The binder covered a surface built largely from β-strands and their connecting loops, where aromatic and aliphatic side chains lay among charged ones, many of them acidic. This surface belonged to a MORN repeat protein from Prevotellaceae, and the binder was a nanobody (VHH). All structures and outcomes here were computed predictions, not laboratory measurements.

Target sequence, possibly a single domain of the protein: MAKYDDGYLKRRQINGALFGELRYYFLNGNLQQLGEYYSRDFECGIWKEYDIEGHLLKEVNKDEPYKQFSWQKVLLFTKKKDIDLNDERTYVGRYIDESNIPCWDISWHKKGEGFGRNVVIDARNGRIINETISCMEK

Starting nanobody: QVQLQESGGGLVQAGGSLRLSCKASGITLSRFDTTWYRQAPGKERELVALILRSGSTDTVDSVKGRFTISRDNVQNTVYLEMNNLKPEDTAVYYCNALRVLRDLEYWGQGTQVTVSS

Backbone model:
């Protein structure tokens, strides 16, 4: 159930589900933000934000910047590269960079190799804009 | 190696001010929720202030108006500005960095703040 219940957030994910729910609280106990996440480290879907008195301020579609190269296309990429999404070293994140480009950031380790791999994909068109290989750090 | 290093604690008279720093290496604090906790002798550790990775900040009622949390992304450092200090603020202050979606959590070793009456 909740793993990080430190008085300002609660995380809830049904075992085996791809999606979970994340709630942030003001320290007075009132709900601050509510939304979905994917368990490999990105917020997704419609997030609701509230003021300190509990009034809904806005809804934000966290997927909107990434609609041209969505999660489904990222899944295809991971299958093509034989990426194990259950590996603890696998990271699938996304962000808007300093040039306002929506990016997917994918890191993984290939079985039998001592190297980590990383790609950054431009979510507007699916092009790889950076690709690196790194030795495993201790 | 991930490290959170607190600094800026010390002995101060009631009504005085201190600024605590939590400098990170091995992680980028702008991708984490960062919190200050404190623990007084014989008491449980308690949350004092937080800054979410979005930049949103909050403080507990007992320090509201007196403490301010902030983050400098260039220096990869989170600060706790403590004003109008009271003897009940005496505690070891700990920095915590949490990236809940990655199940990553790091703690500093703490810095002592002592407020004399």
């Amino acid at each position: 159930m909740a793993k990080y219940d430190d008085g300002y957030l609660k995380r809830r994910q049904i075992n085996g589900a791809l999606f979970g729910e994340l709630r942030y609280y003001f320290l007075n106990g009132n709900l601050q933000q509510l939304g979905e996440y994917y368990s490999r480290d990105f917020e997704c879907g419609i997030w609701k934000e509230y003021d300190i008195e509990g009034h809904l301020l806005k809804e934000v579609n966290k997927d909107e910047p990434y609609k041209q190269f969505s999660w489904q296309k990222v899944l295809l990429f991971t299958k093509k590269k034989d990426i194990d999404l259950n590996d603890e070293r696998t990271y699938v994140g996304r962000y808007i960079d300093e040039s306002n480009i929506p990016c997917w950031d994918i890191s993984w380790h290939k079985k039998g190799e001592g190297f980590g791999r990383n790609v950054v994909i431009d979510a507007r068109n699916g092009r790889i804009i950076n690709e690196t290989i790194s030795c495993m750090e201790k | 190696q991930v490290q959170l290093q607190e600094s800026g604690g010390g002995l101060v008279q009631a009504g005085g001010s201190l600024r605590l720093s939590c400098k990170a290496s091995g992680i980028t604090l702008s991708r984490f929720d960062t919190t200050w906790y404190r623990q007084a002798p014989g008491k449980e550790r308690e949350l004092v202030a937080l800054i979410l990775r979005s930049g949103s900040t909050d403080t507990v009622d007992s320090v509201k108006g007196r403490f301010t949390i902030s983050r400098d992304n260039v220096q990869n450092t989170v600060y706790l500005e403590m004003n109008n200090l009271k003897p009940e603020d005496t505690a070891v202050y700990y920095c915590n960095a949490l990236r809940v979606l990655r199940d990553l959590e790091y703690w500093g070793q703490g810095t002592q703040v002592t407020v004399s009456s």

Residues were numbered sequentially along each chain, not by an antibody scheme. In the starting model, the nanobody's CDR3 set V100 against target Y4, L9, R11 and L22, while CDR1, CDR2 and nearby framework residues gathered around target Y8, Y24 and L27. Each trial made substitutions in the best design so far, the incumbent, and was compared with it.

## Trial 1: R99Y/V100I

Once R99Y/V100I was made, the predicted interaction with the target was strengthened. In CDR3, R99 had formed a salt bridge with target D41, which the tyrosine only grazed. I100 kept the valine's contacts with target Y4, L9, R11 and L22, including the hydrogen bond from its backbone to R11.

The larger isoleucine may have filled this patch differently, but the contacts did not explain the gain, and neither substitution was tested alone. Both were carried forward.

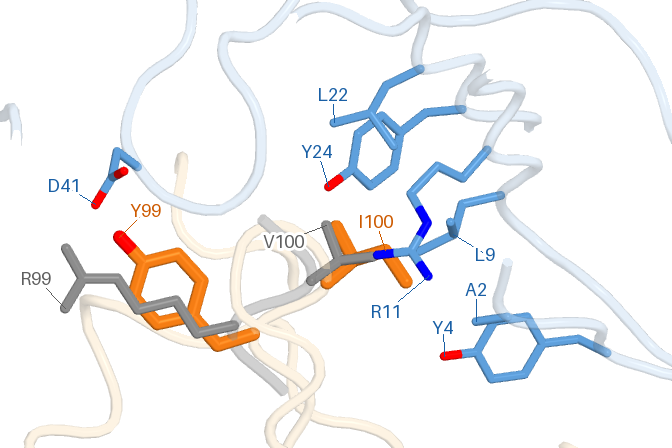
R99Y/V100I near target Y4, L9, R11, L22 and D41, with old side chains in gray, new ones in orange and target residues in blue. Each close-up shows one of several predicted models, with close polar atoms joined by dashes; the text follows the consensus of the predictions, so the two can differ.

## Trial 2: D33S/L52Y

The outcome of D33S/L52Y was a large loss of predicted binding. D33 in CDR1 and L52 in CDR2 had both rested against target Y8 and Y24, and D33 had also hydrogen-bonded to Y24. The variant could not be placed reliably, so its contacts were unknown. Either losing that bond or crowding the site with a tyrosine could have been responsible. The incumbent stayed.

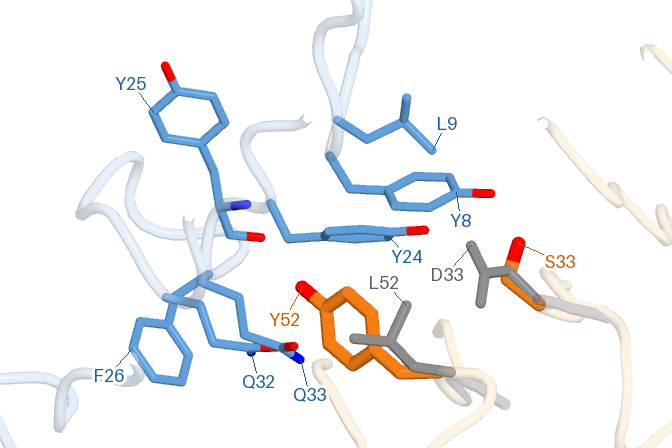
D33S/L52Y laid onto the incumbent's pose, near target Y8, Y24 and F26.

## Trial 3: D33H/L50Y/R53W/I100L

In the D33H/L50Y/R53W/I100L variant, modelled recognition of the target was far poorer. All three CDRs changed. Binder D33 had bonded to target Y24, L50 had touched target Y8 and L27, R53 had paired with target E43, and I100 had occupied the patch around target L9 and L22.

No dependable binding geometry emerged. The new rings may have been too bulky, but no single substitution could be blamed, and none was kept.

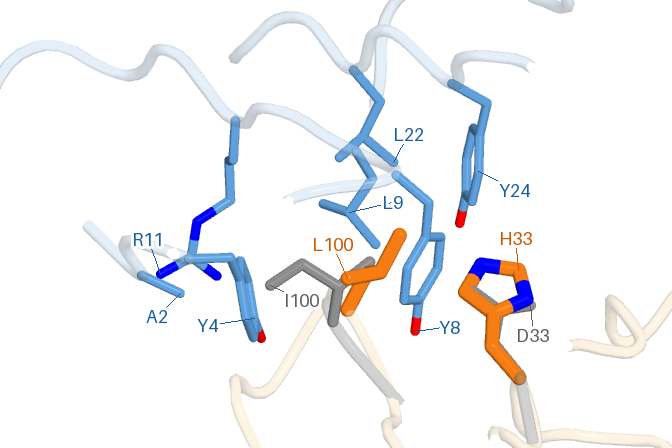
I100L and D33H laid onto the incumbent's pose, with target Y4, Y8, L9, L22 and Y24.

## Trial 4: D33S

The D33S variant's engagement with the target was predicted to fade sharply. With serine replacing the aspartate beside target Y8 and Y24, the nanobody had no well-defined position. Serine was probably too short to keep the bond to Y24 or offer another in its place. The substitution was discarded, but it showed that D33S alone could account for the loss in trial 2, leaving the effect of L52Y unknown.

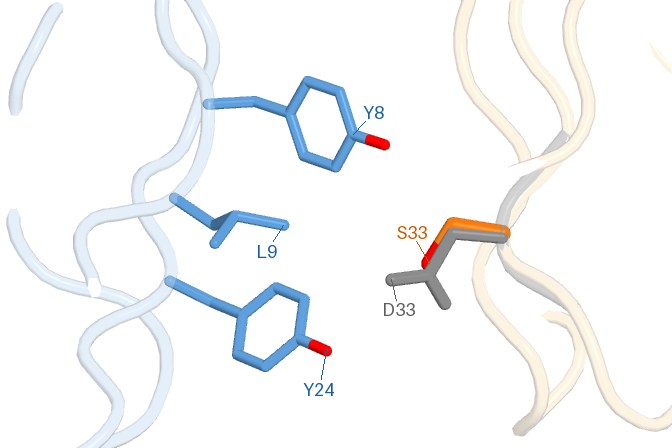
D33S laid onto the incumbent's pose, beside target Y8, L9 and Y24.

## Trial 5: D58L/I100S

The takeaway for D58L/I100S was that computed binding deteriorated severely. D58 in CDR2 had lain against target L27 and hydrogen-bonded to its backbone, while I100 had supplied nonpolar contact around target L9 and L22.

The variant's placement was uncertain. A leucine side chain cannot hydrogen-bond and serine offers little nonpolar surface, so either change could have hurt. Neither was retained.

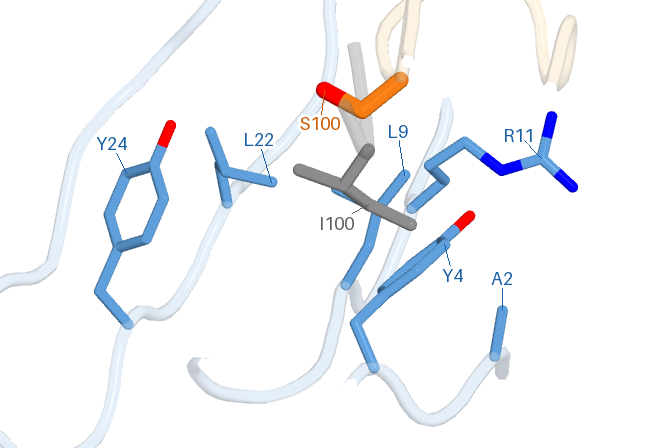
I100S among target Y4, L9, R11, L22 and Y24.

## Trial 6: L101K

Once L101K was made, the predicted interaction was badly undermined. L101 in CDR3 had nestled among target L22, Y37, R40 and F42, sharing a backbone-to-backbone hydrogen bond with R40. The lysine variant gave no trustworthy arrangement. Burying a charge among aromatic and aliphatic groups is costly, which plausibly explained the loss. The leucine stayed.

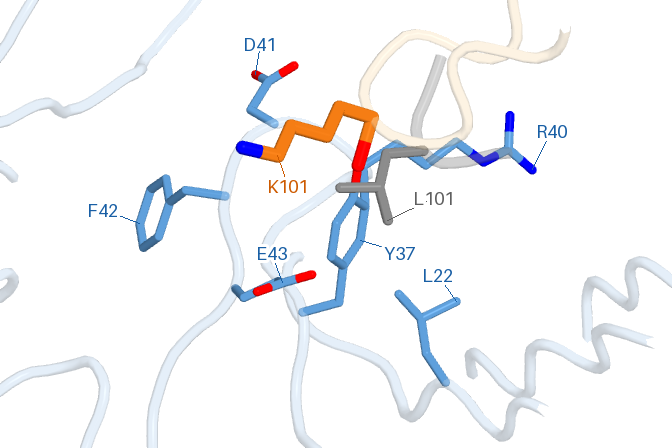
L101K beside target L22, Y37, R40 and F42.

## Trial 7: D33K

The outcome of D33K was a large gain in predicted binding. Where the aspartate had contacted target Y8 and Y24, the lysine formed a salt bridge with target D6 and lay against Y24 and Q32. Its long chain and positive tip seemed to suit a site offering both an aromatic ring and an acid.

The whole nanobody also shifted. Binder T35 gained a hydrogen bond to target D6, and binder Y37 gained one to that residue's backbone. Framework L47 moved from target L27 to F26, while binder T35 and L50 left target Y8. A position that had not tolerated serine thus still had room to improve, and this variant became the incumbent.

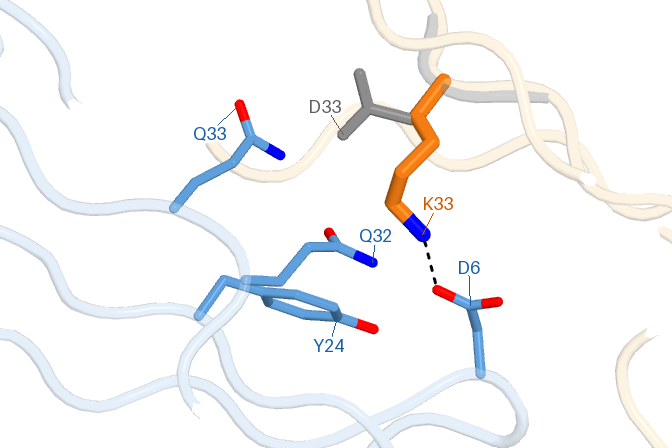
D33K with the old binder laid onto the new pose, near target D6, Y24, Q32 and Q33.

## Trial 8: D58N

In the D58N variant, modelled recognition was intact but no better. The shift had left binder D58 close to the like charge of target D51. Asparagine removed that pairing, kept the hydrogen bond to the backbone of target I52, added one to the backbone of Y50 and touched F26.

Elsewhere, framework R45 gained a salt bridge with target D5, while binder T35 lost its bond to target D6. Such exchanges may have cancelled out, and the incumbent was unchanged.

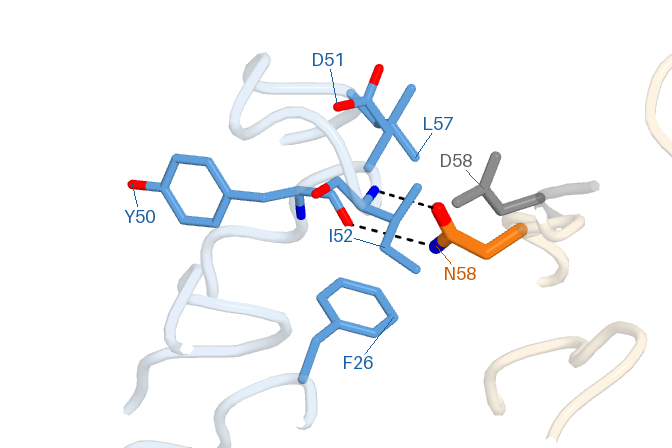
D58N near target F26, Y50, D51 and I52.

## Trial 9: L98E

The L98E variant's engagement with the target was expected to fall steeply. L98 in CDR3 had leaned on the rings of target Y4 and Y24, and with glutamate no convincing complex was found. A carboxylate was probably a poor substitute for nonpolar contact, especially on an already acidic surface. The substitution was dropped.

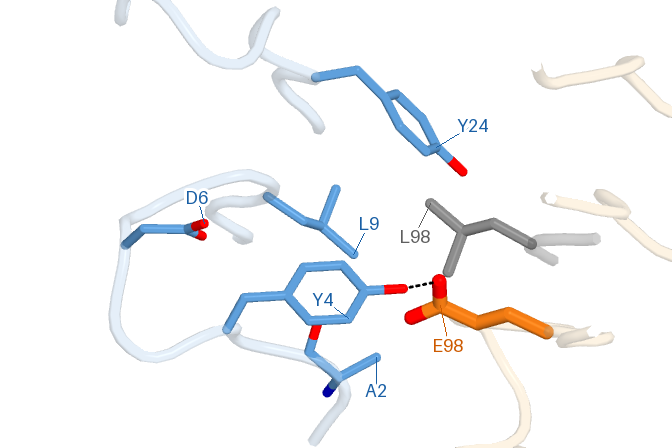
L98E near target Y4, D6, L9 and Y24.

## Trial 10: R31S/R53S/D58N/I100V

For R31S/R53S/D58N/I100V, the takeaway was that predicted binding improved. In CDR1, R31 had only brushed target Y95, and serine made no lasting contact. In CDR2, R53S gave up a salt bridge with target E43 but removed a positive charge from beside target K62. N58 again met target F26 and D51 and bonded to the backbones of Y50 and I52. The restored V100 kept isoleucine's contacts with target L9, R11, L22 and Y24 and added Y4.

Relief of charge repulsion may have helped. However, D58N alone had been neutral, so the gain appeared to need at least one of its companions. All four were carried forward.

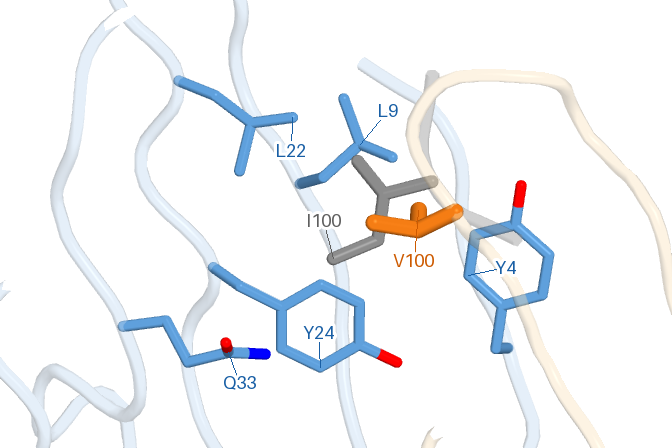
I100V among target Y4, L9, L22 and Y24.

## Trial 11: L50F/S56T/Y99K/L101Q

Once L50F/S56T/Y99K/L101Q was made, the computed interaction was greatly weakened. In CDR2, F50 pressed more closely on target F26 and Q32 than leucine had, and T56 preserved serine's hydrogen bond to target E49. In CDR3, K99 lost the tyrosine's faint contacts. Q101 still touched target E43 but gave up Y37, R40, F42 and the hydrogen bond to R11.

Binder K33 also lost its bond to target Y24. The polar residue at position 101 was a likely contributor, given trial 6, though it was not isolated here. The incumbent stood.

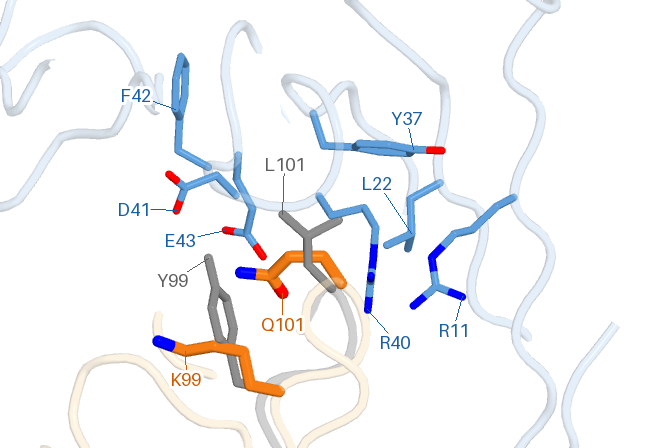
L101Q and Y99K near target R11, Y37, R40, F42 and E43.

## Trial 12: L52I/N58L

The outcome of L52I/N58L was a large loss of modelled binding. I52 contacted target Q33 and E49 just as leucine had. L58 lay against target F26 and I52 but could not reproduce asparagine's hydrogen bonds to the target backbone, and binder Y37 lost its hold on target D6. The missing polar contacts seemed the likeliest cause, although a cost from L52I could not be excluded. Neither substitution was kept.

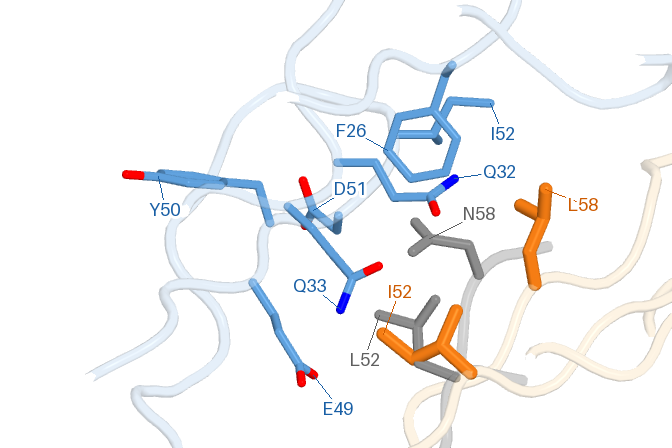
L52I/N58L with target F26, Q33, E49, Y50 and I52.

## Trial 13: L98F/Y99R

In the L98F/Y99R variant, predicted recognition was poorer. F98 reached target Y24 as well as Y4, and R99 replaced the tyrosine's glancing contacts with a salt bridge to target E43.

These local gains may have been outweighed elsewhere. Binder K33 lost its hydrogen bond to target Y24, binder N58 lost its bond to the backbone of target Y50, and binder E105 came near the like charge of target D5. The pair was set aside.

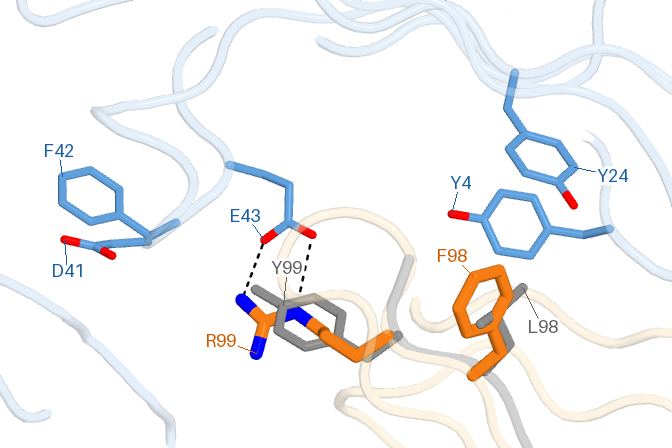
L98F/Y99R near target Y4, Y24, D41, F42 and E43.

## Trial 14: L50Y/S54K

The L50Y/S54K variant's engagement was predicted to fade markedly. In CDR2, L50 had only skimmed target D6, F26 and Q32, while S54 had hydrogen-bonded to target E49 and, through its backbone, to K58. The variant's position could not be established. Tyrosine may have been too large, or lysine may have been repelled by target K58. The incumbent remained.

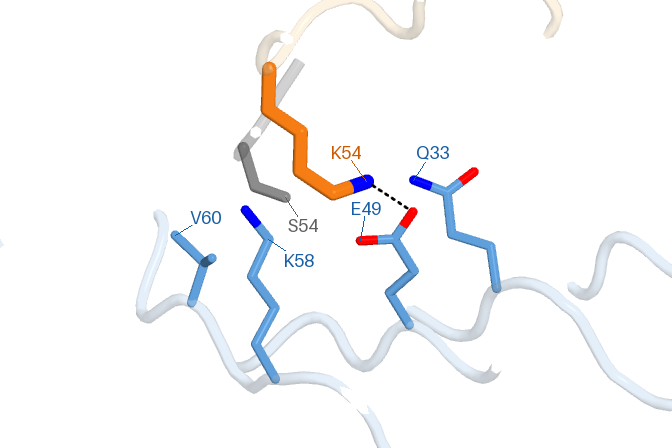
S54K beside target Q33, E49, K58 and V60.

## Trial 15: S53Q/L101K

The takeaway for S53Q/L101K was that computed binding deteriorated greatly. Binder S53 had scarcely reached target K62, whereas L101 had sat against target Y37, R40, F42 and E43. No reliable model of the complex resulted. L101K had been damaging alone in the earlier pose, making it the stronger suspect despite the nearby acid. Both substitutions were rejected.

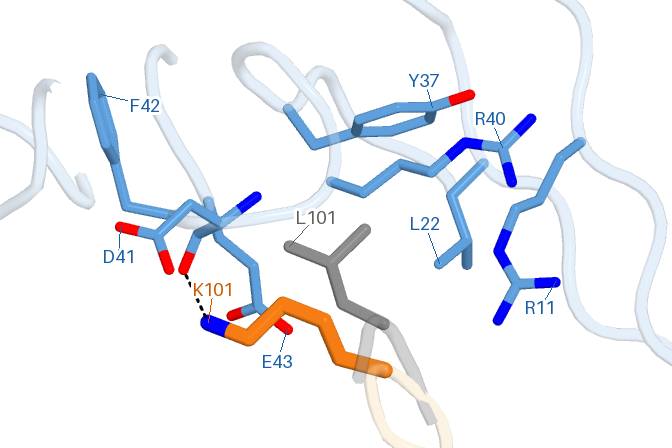
L101K near target R11, Y37, R40, F42 and E43.

## The final design and the target's preferences

The best design came from trial 10 and was predicted to bind far better than the start, with a confidently modelled interface. It carried R31S/D33K/R53S/D58N/R99Y, position 100 having returned to valine.

Final nanobody: QVQLQESGGGLVQAGGSLRLSCKASGITLSSFKTTWYRQAPGKERELVALILSSGSTNTVDSVKGRFTISRDNVQNTVYLEMNNLKPEDTAVYYCNALYVLRDLEYWGQGTQVTVSS

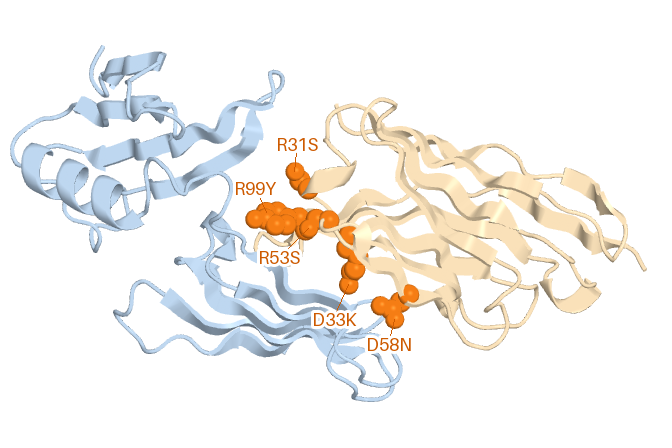
The whole final complex, with the target in pale blue, the binder in pale orange and side chains that differ from the start as orange spheres.

The predictions favored lysine at binder position 33, within reach of target D6, Y24 and Q32, and this was the only substitution to bring a gain on its own. They also favored aliphatic side chains in CDR3, with L98 and V100 on the patch around target Y4, and L101 against target Y37 and F42. In CDR2, the preferred design used small, neutral hydrogen-bonding residues: S54 and S56 at target E49, and N58 at the backbones of target Y50 and I52. Framework Y37 and R45 added contacts around target D5 and D6.

The predictions disfavored serine at binder position 33, glutamate at 98 and lysine at 101. Leucine at 58, serine at 100, glutamine at 101 and aromatic rings at 50 also fared poorly, though only in combinations. Overall, they favored a binder that met this target's acids with well-placed charges, kept nonpolar side chains on its aromatic patches and preserved the surrounding hydrogen bonds.